A glutamate on a helix near the N-terminus of bacterial cytidine deaminase marks this site, beside an exposed strand. The starting nanobody meets it with arginines and runs its CDR3 along the strand. Every structure and outcome here is predicted, and nothing rests on binding measurements.

Target: MEDELIQAAQEACKFSYSPYSNFSVGAAILTEDDQIFTGTNVENASLGLTMCAERVAVFNALSHGHRKFKLLAVYTPTDIPVYPCGACLQVISEFCDNLTIIIAWKRGKLRTTLNTLLTHPFRGEA

Starting nanobody: QVQLVESGGALVQPGGSLRLSCAASGFSVGLSVTRWYRQAPGKEREWVAAISGPDGTTTYEDSVKGRFTISRDDARNTVYLQMNSLKPEDTAVYYCAARVLRPLGPGKIRLSGMHWGQGTQVTVSS

Predicted structure:
Amino acid sequence: MEDELIQAAQEACKFSYSPYSNFSVGAAILTEDDQIFTGTNVENASLGLTMCAERVAVFNALSHGHRKFKLLAVYTPTDIPVYPCGACLQVISEFCDNLTIIIAWKRGKLRTTLNTLLTHPFRGEA
Amino acid sequence: QVQLVESGGALVQPGGSLRLSCAASGFSVGLSVTRWYRQAPGKEREWVAAISGPDGTTTYEDSVKGRFTISRDDARNTVYLQMNSLKPEDTAVYYCAARVLRPLGPGKIRLSGMHWGQGTQVTVSS
Repeated sequence: MEDELIQAAQEACKFSYSPYSNFSVGAAILTEDDQIFTGTNVENASLGLTMCAERVAVFNALSHGHRKFKLLAVYTPTDIPVYPCGACLQVISEFCDNLTIIIAWKRGKLRTTLNTLLTHPFRGEA
Repeated sequence: QVQLVESGGALVQPGGSLRLSCAASGFSVGLSVTRWYRQAPGKEREWVAAISGPDGTTTYEDSVKGRFTISRDDARNTVYLQMNSLKPEDTAVYYCAARVLRPLGPGKIRLSGMHWGQGTQVTVSS
């Protein structure tokens, strides 16, 4: 399943809007019922308004009523691994406790978890 | 309809070479992850190799690495397994397998179950 999810992330990467950084990212999230929702980064001239690929994929799935996820793949067309930023990890942590995350690049892949990458996410109080 | 048809299995001597083919229909091998598995008598089916992604990224099980090469021809919609330096322990029925990525809309994909071919017998014996 990991390789199919990575392939979906690679395909999504082709639709990136990244004229300011020239840095494309693709993401694909797998739901518990084996549906895949993809995303790619969409930059803005006001860089704080840029939306990363991981958040696009998660929001895509959430807007279709999916809240339970098995796996996230993030692909970058780079020679070294590139990890999700803290903002994306925090957003994912709102909906997931210990999501498996596959980081993929031109030369390989590695497996990690949300809890490994973000050990102390910010938590709100009711 | 999704179909996978393996061919090229034969009786070969130890140290010999053999090329297996997996002809696919009902989906594109260039847009999927295609895998080779094998099953020796009295053993469980084991993964051998995979090819995925637009660039044809390949992975191999440790015992075949350096001896086996997976490849594909997108124009013929066919995946190959080149087997060199064959050993008696390579004797098995070889299966081609793939999951189909079914687009349901922009950024939405359903992942199929695994589709299997009928297998082709490879026998390595003097």

Numbering is sequential along each chain, following no antibody scheme. Each variant makes replacements in the incumbent, the best binder so far, and is compared with it.

G30V+G53F replaces CDR1 Gly30, whose backbone hydrogen-bonds to target Gln7, and CDR2 Gly53, which grazes target Gln7 and Gln10. The variant ranks lower and cannot be placed reliably. Crowding against the helix is plausible, though either replacement could be responsible.

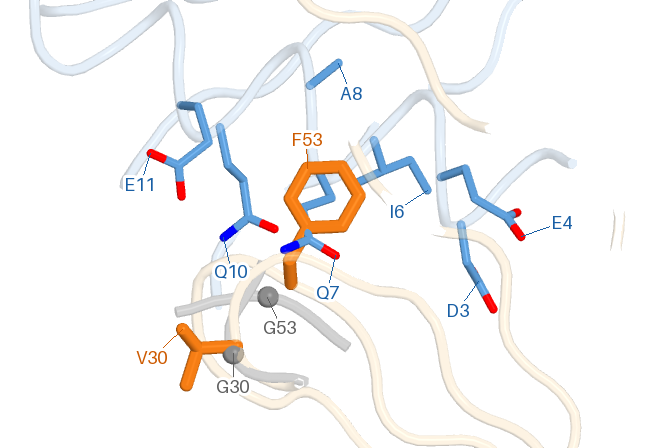
G30V+G53F is overlaid on the earlier pose near target Gln7 and Gln10, with old side chains gray, new ones orange and target residues blue. Dashes in these pictures mark polar contacts in a single prediction; some don't hold up in repeat predictions, and the text doesn't count them.

K108A+I109V shortens CDR3 Lys108, which rests on target Phe37, and Ile109, which meets target Ile36 through both backbone and side chain. By the model, binding is less likely. The pose is uncertain, perhaps because smaller side chains cover less of the strand.

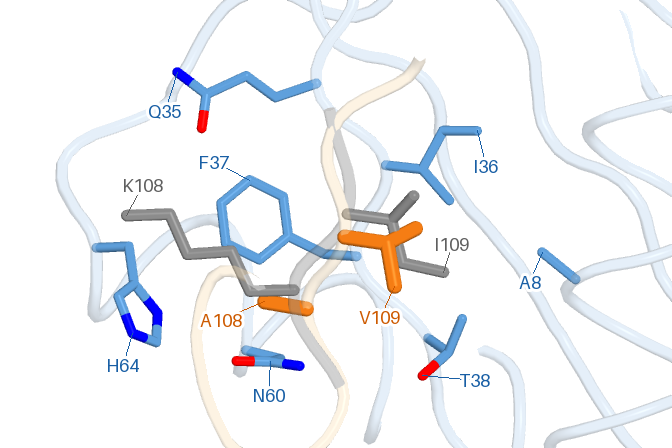
K108A+I109V is shown beside target Ile36 and Phe37.

S32G+G107L alters CDR1 Ser32, which brushes target Gln7, and CDR3 Gly107, whose backbone hydrogen-bonds to target Thr38 and Asn60. The pair is predicted to be damaging. No dependable pose emerges to explain the loss or assign it to either replacement.

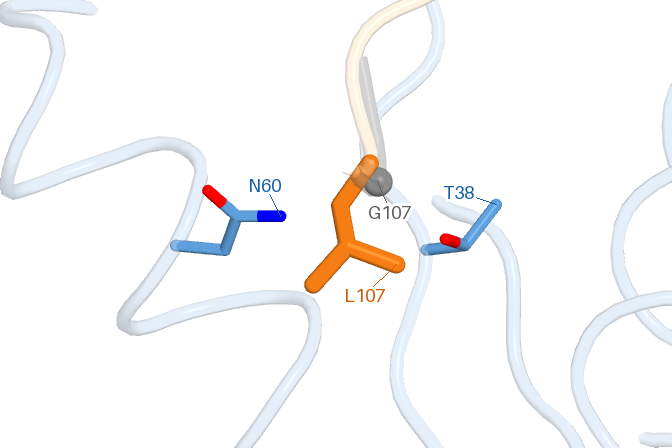
G107L is shown with target Thr38 and Asn60.

S52K puts a long, positive side chain in place of CDR2 Ser52, which just reaches target Gln7. Predicted affinity decreases. The placement is unresolved, but lysine may be hard to fit so near the helix.

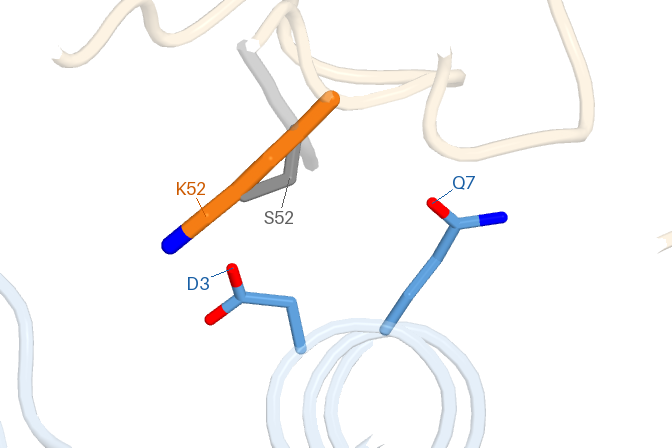
S52K appears near target Asp3 and Gln7.

G53R+P54I changes binder Gly53, at the margin of target Gln7 and Gln10, along with its neighbor Pro54, which lies against Gln10. This variant ranks lower, with no trustworthy pose. Added bulk or the loss of proline's rigidity could unsettle CDR2.

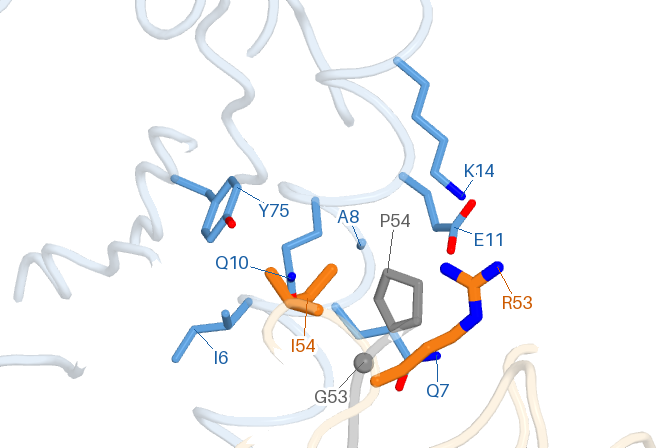
G53R+P54I is overlaid on the earlier pose near target Gln7, Gln10 and Lys14.

R110N replaces the CDR3 arginine that hydrogen-bonds to the backbone of target Asp33. It is predicted to be tolerated, ranking about level, and the incumbent stays. Asn110 only skims target Asp34 and Gln35, while binder Leu111 gains contact with target Ile36. The arginine's bond seems dispensable, or is offset by that packing.

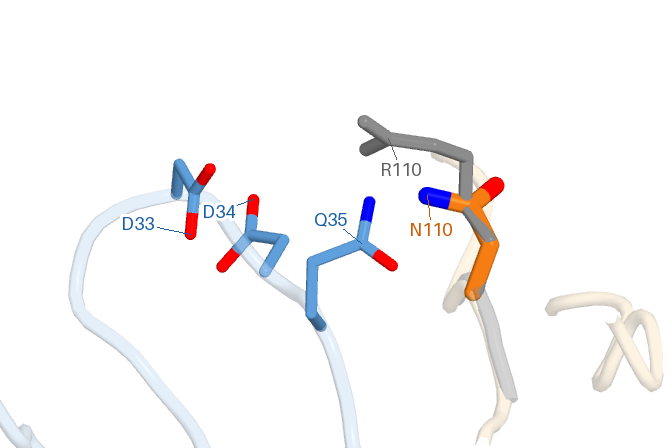
R110N is shown with target Asp33, Asp34 and Gln35.

G53L changes only the CDR2 glycine that grazes target Gln7 and Gln10. The variant is predicted to bind more weakly. Its contacts are uncertain, but the isolated replacement suggests that this position lacks room or needs glycine's backbone freedom.

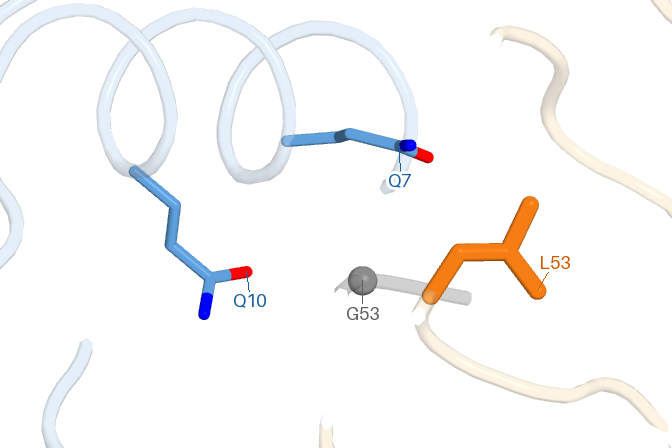
G53L is overlaid on the earlier pose beside target Gln7 and Gln10.

I109Y puts an aromatic ring where binder Ile109 leans on target Ile36 and pairs with its backbone. Predicted affinity increases greatly, and this variant becomes the incumbent. Tyr109 keeps those interactions and also reaches target Ala8 and Thr38, while binder Arg110 settles against target Gln35. The ring probably fills space between helix and strand that isoleucine leaves open.

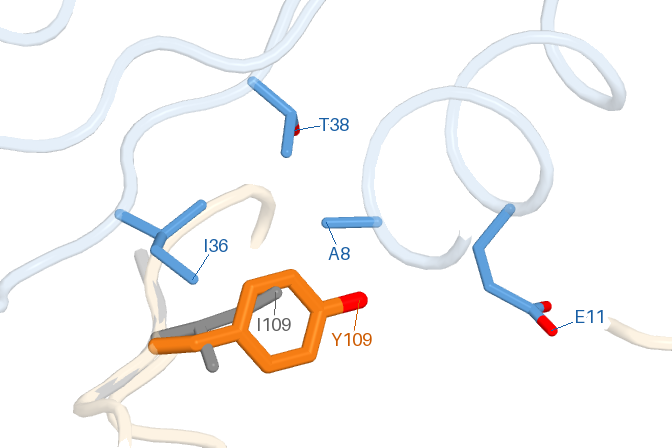
I109Y is shown among target Ala8, Glu11, Ile36 and Thr38.

G107E adds an acidic side chain where the binder's backbone bonds to target Thr38 and Asn60. The model finds binding far less likely and gives no reliable pose. One possible cause is the cost of stripping water from a carboxylate without supplying a charged partner.

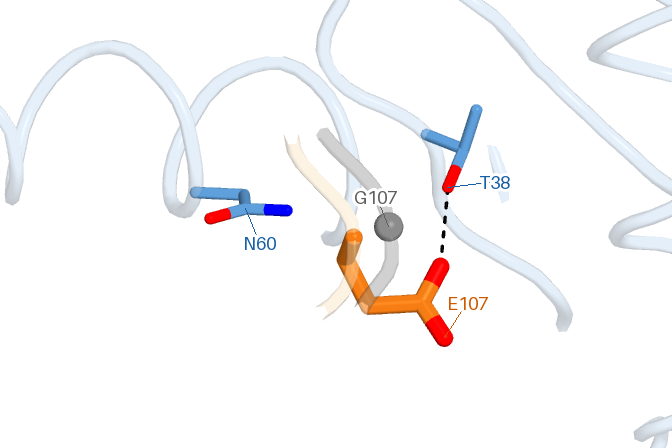
G107E appears beside target Thr38 and Asn60.

K108H exchanges the binder lysine lying on target Phe37 for histidine. The variant ranks higher and takes over as incumbent, retaining Tyr109. His108 stays on Phe37 and adds a hydrogen bond to target Gln35. That bond may outweigh the contacts lost between binder Leu101 and target Gln7, and between binder Tyr109 and target Ala8.

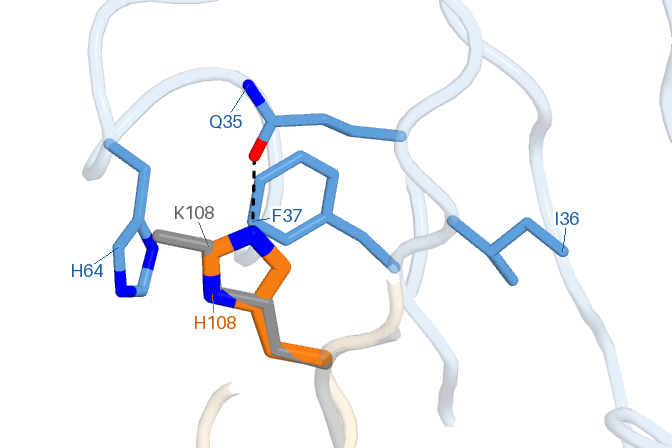
K108H is shown with target Gln35, Phe37 and His64.

G107F+H108I replaces binder Gly107, backbone-bonded to target Thr38 and Asn60, and binder His108, which contacts target Gln35 and Phe37. Together they are predicted to be advantageous, and both pass into the incumbent. Phe107 preserves the backbone bonds and lays its ring against target Ala12, Phe15 and Thr38. Ile108 gives up the Gln35 bond but touches target Phe37 and His64, and binder Leu101 gains packing along the helix. Broader nonpolar burial is the likely benefit, though neither replacement can be credited alone. Position 107 evidently has room for a ring, so size alone does not explain the leucine and glutamate variants.

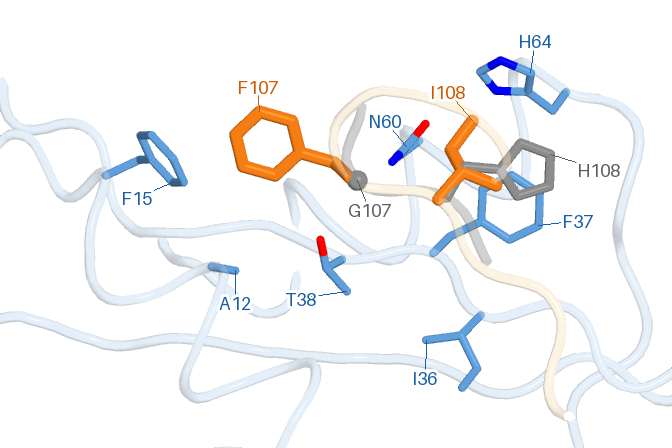
G107F+H108I is shown among target Ala12, Phe15, Phe37, Thr38 and His64.

V33E introduces a charge at CDR1 Val33, which sits against target Asp3 and Glu4. Predicted affinity decreases sharply. Glu33 makes a backbone hydrogen bond with Glu4 but lies near the like-charged Asp3. Binder Arg35 loses its salt bridge to Glu4, and binder Gly30 and Gly53 lose their bonds to target Gln7. Repulsion probably shifts the loops, and new contacts from binder Leu31, Ser52 and Gly53 do not appear to compensate.

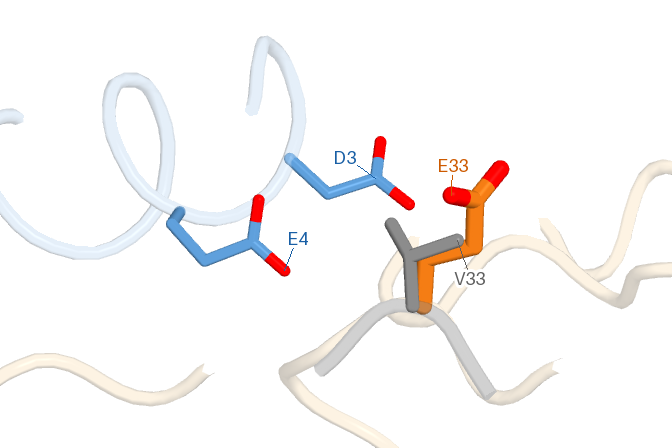
V33E is shown near target Asp3 and Glu4, with the old binder overlaid on the new pose.

G53A+Y109I alters binder Gly53, whose backbone now hydrogen-bonds to target Gln7, and binder Tyr109, which in this incumbent touches target Ala8, Ile36 and Thr38. The variant ranks far lower. Ile109 retains only Ile36, Ala53 scarcely reaches Gln7, and binder Gly30 and Pro54 lose contacts with the helix. Removing the ring probably matters, given the I109Y result, but alanine may contribute too.

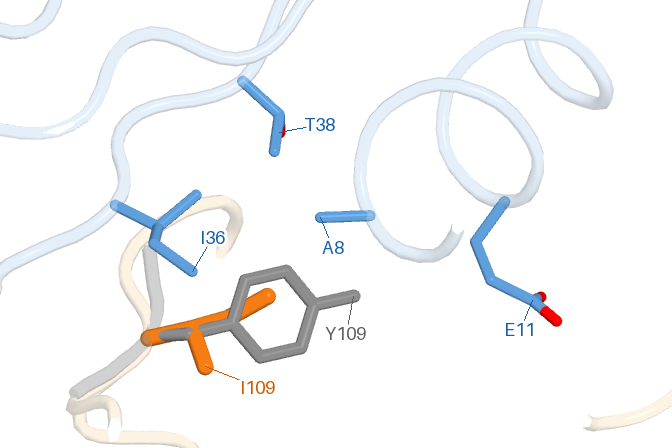
Y109I is shown among target Ala8, Glu11, Ile36 and Thr38.

R99L removes the charge of CDR3 Arg99, which lies against target Met1 and Glu4 and forms a salt bridge with the latter. The variant is predicted to bind much more weakly. Leu99 still touches both residues but cannot make the bridge, and binder Leu101 loses contact with target Glu4 and Ala8. Packing alone seems a poor substitute for charge pairing here.

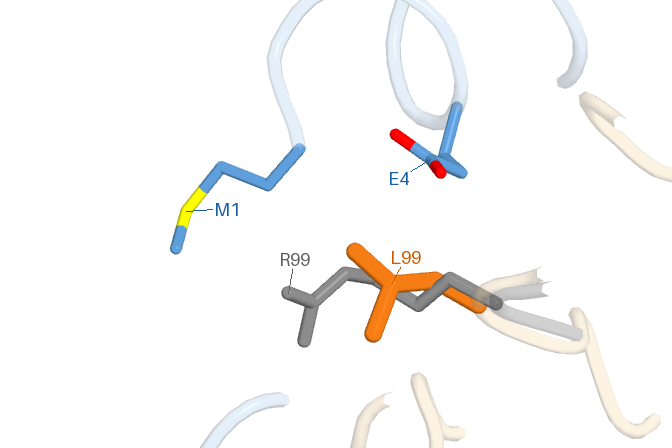
R99L appears beside target Met1 and Glu4.

G53T places a branched side chain on the CDR2 glycine that bonds to target Gln7. It is predicted to be severely damaging. Thr53 touches Gln7 without that hydrogen bond, and binder Gly30 loses its own. Packing also lapses between binder Pro54 and target Lys14, and between binder Leu111 and target Ile36. Every variant replacing Gly53 ranks lower, which suggests that glycine lets the loop sit close to the helix.

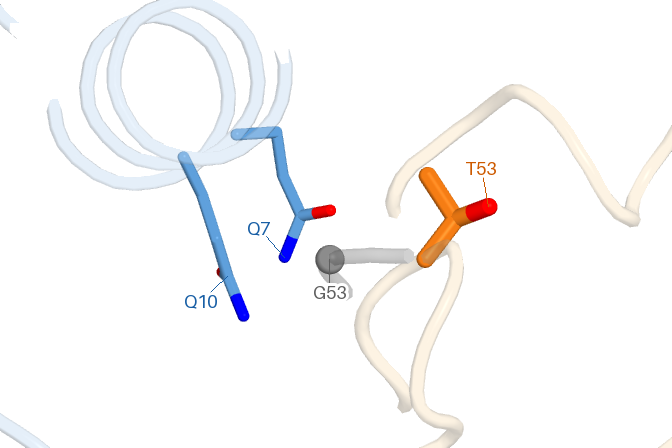
G53T is shown with target Gln7 and Gln10.

The best design overall carries G107F+K108I+I109Y. It ranks far above the start, and its interface is predicted with confidence.

Final nanobody: QVQLVESGGALVQPGGSLRLSCAASGFSVGLSVTRWYRQAPGKEREWVAAISGPDGTTTYEDSVKGRFTISRDDARNTVYLQMNSLKPEDTAVYYCAARVLRPLGPFIYRLSGMHWGQGTQVTVSS

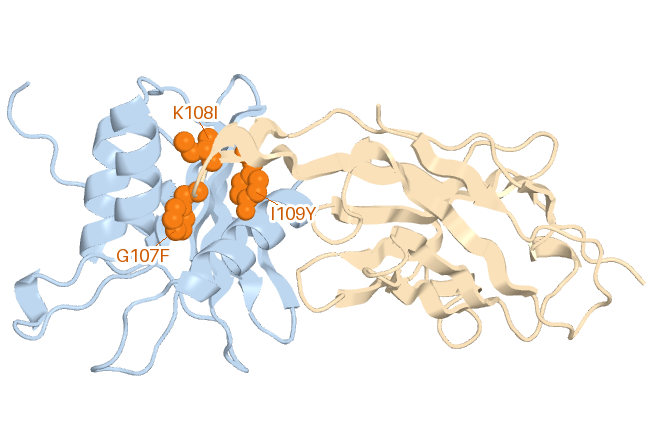
The final complex shows the target in pale blue and the binder in pale orange, with side chains that differ from the start as orange spheres.

The predictions favor a CDR3 whose backbone at 107, 109 and 111 pairs with target Thr38, Ile36 and Asp34, and whose side chains cover the adjoining surface. Tyrosine at 109 has the clearest support, while phenylalanine at 107 and isoleucine at 108 are supported as a pair. Binder position 110 accepts arginine or asparagine.

Along the helix, they favor positive charge facing target Glu4, from binder Arg99 and probably Arg35, which is not itself varied. They also favor a compact, uncharged residue such as valine at binder position 33, and glycine at 53, with the backbones of Gly30 and Gly53 bonded to target Gln7. They argue against glutamate at 33 or 107, lysine at 52, a side chain at 53, trimming 108 and 109 together, and giving up the charge at 99.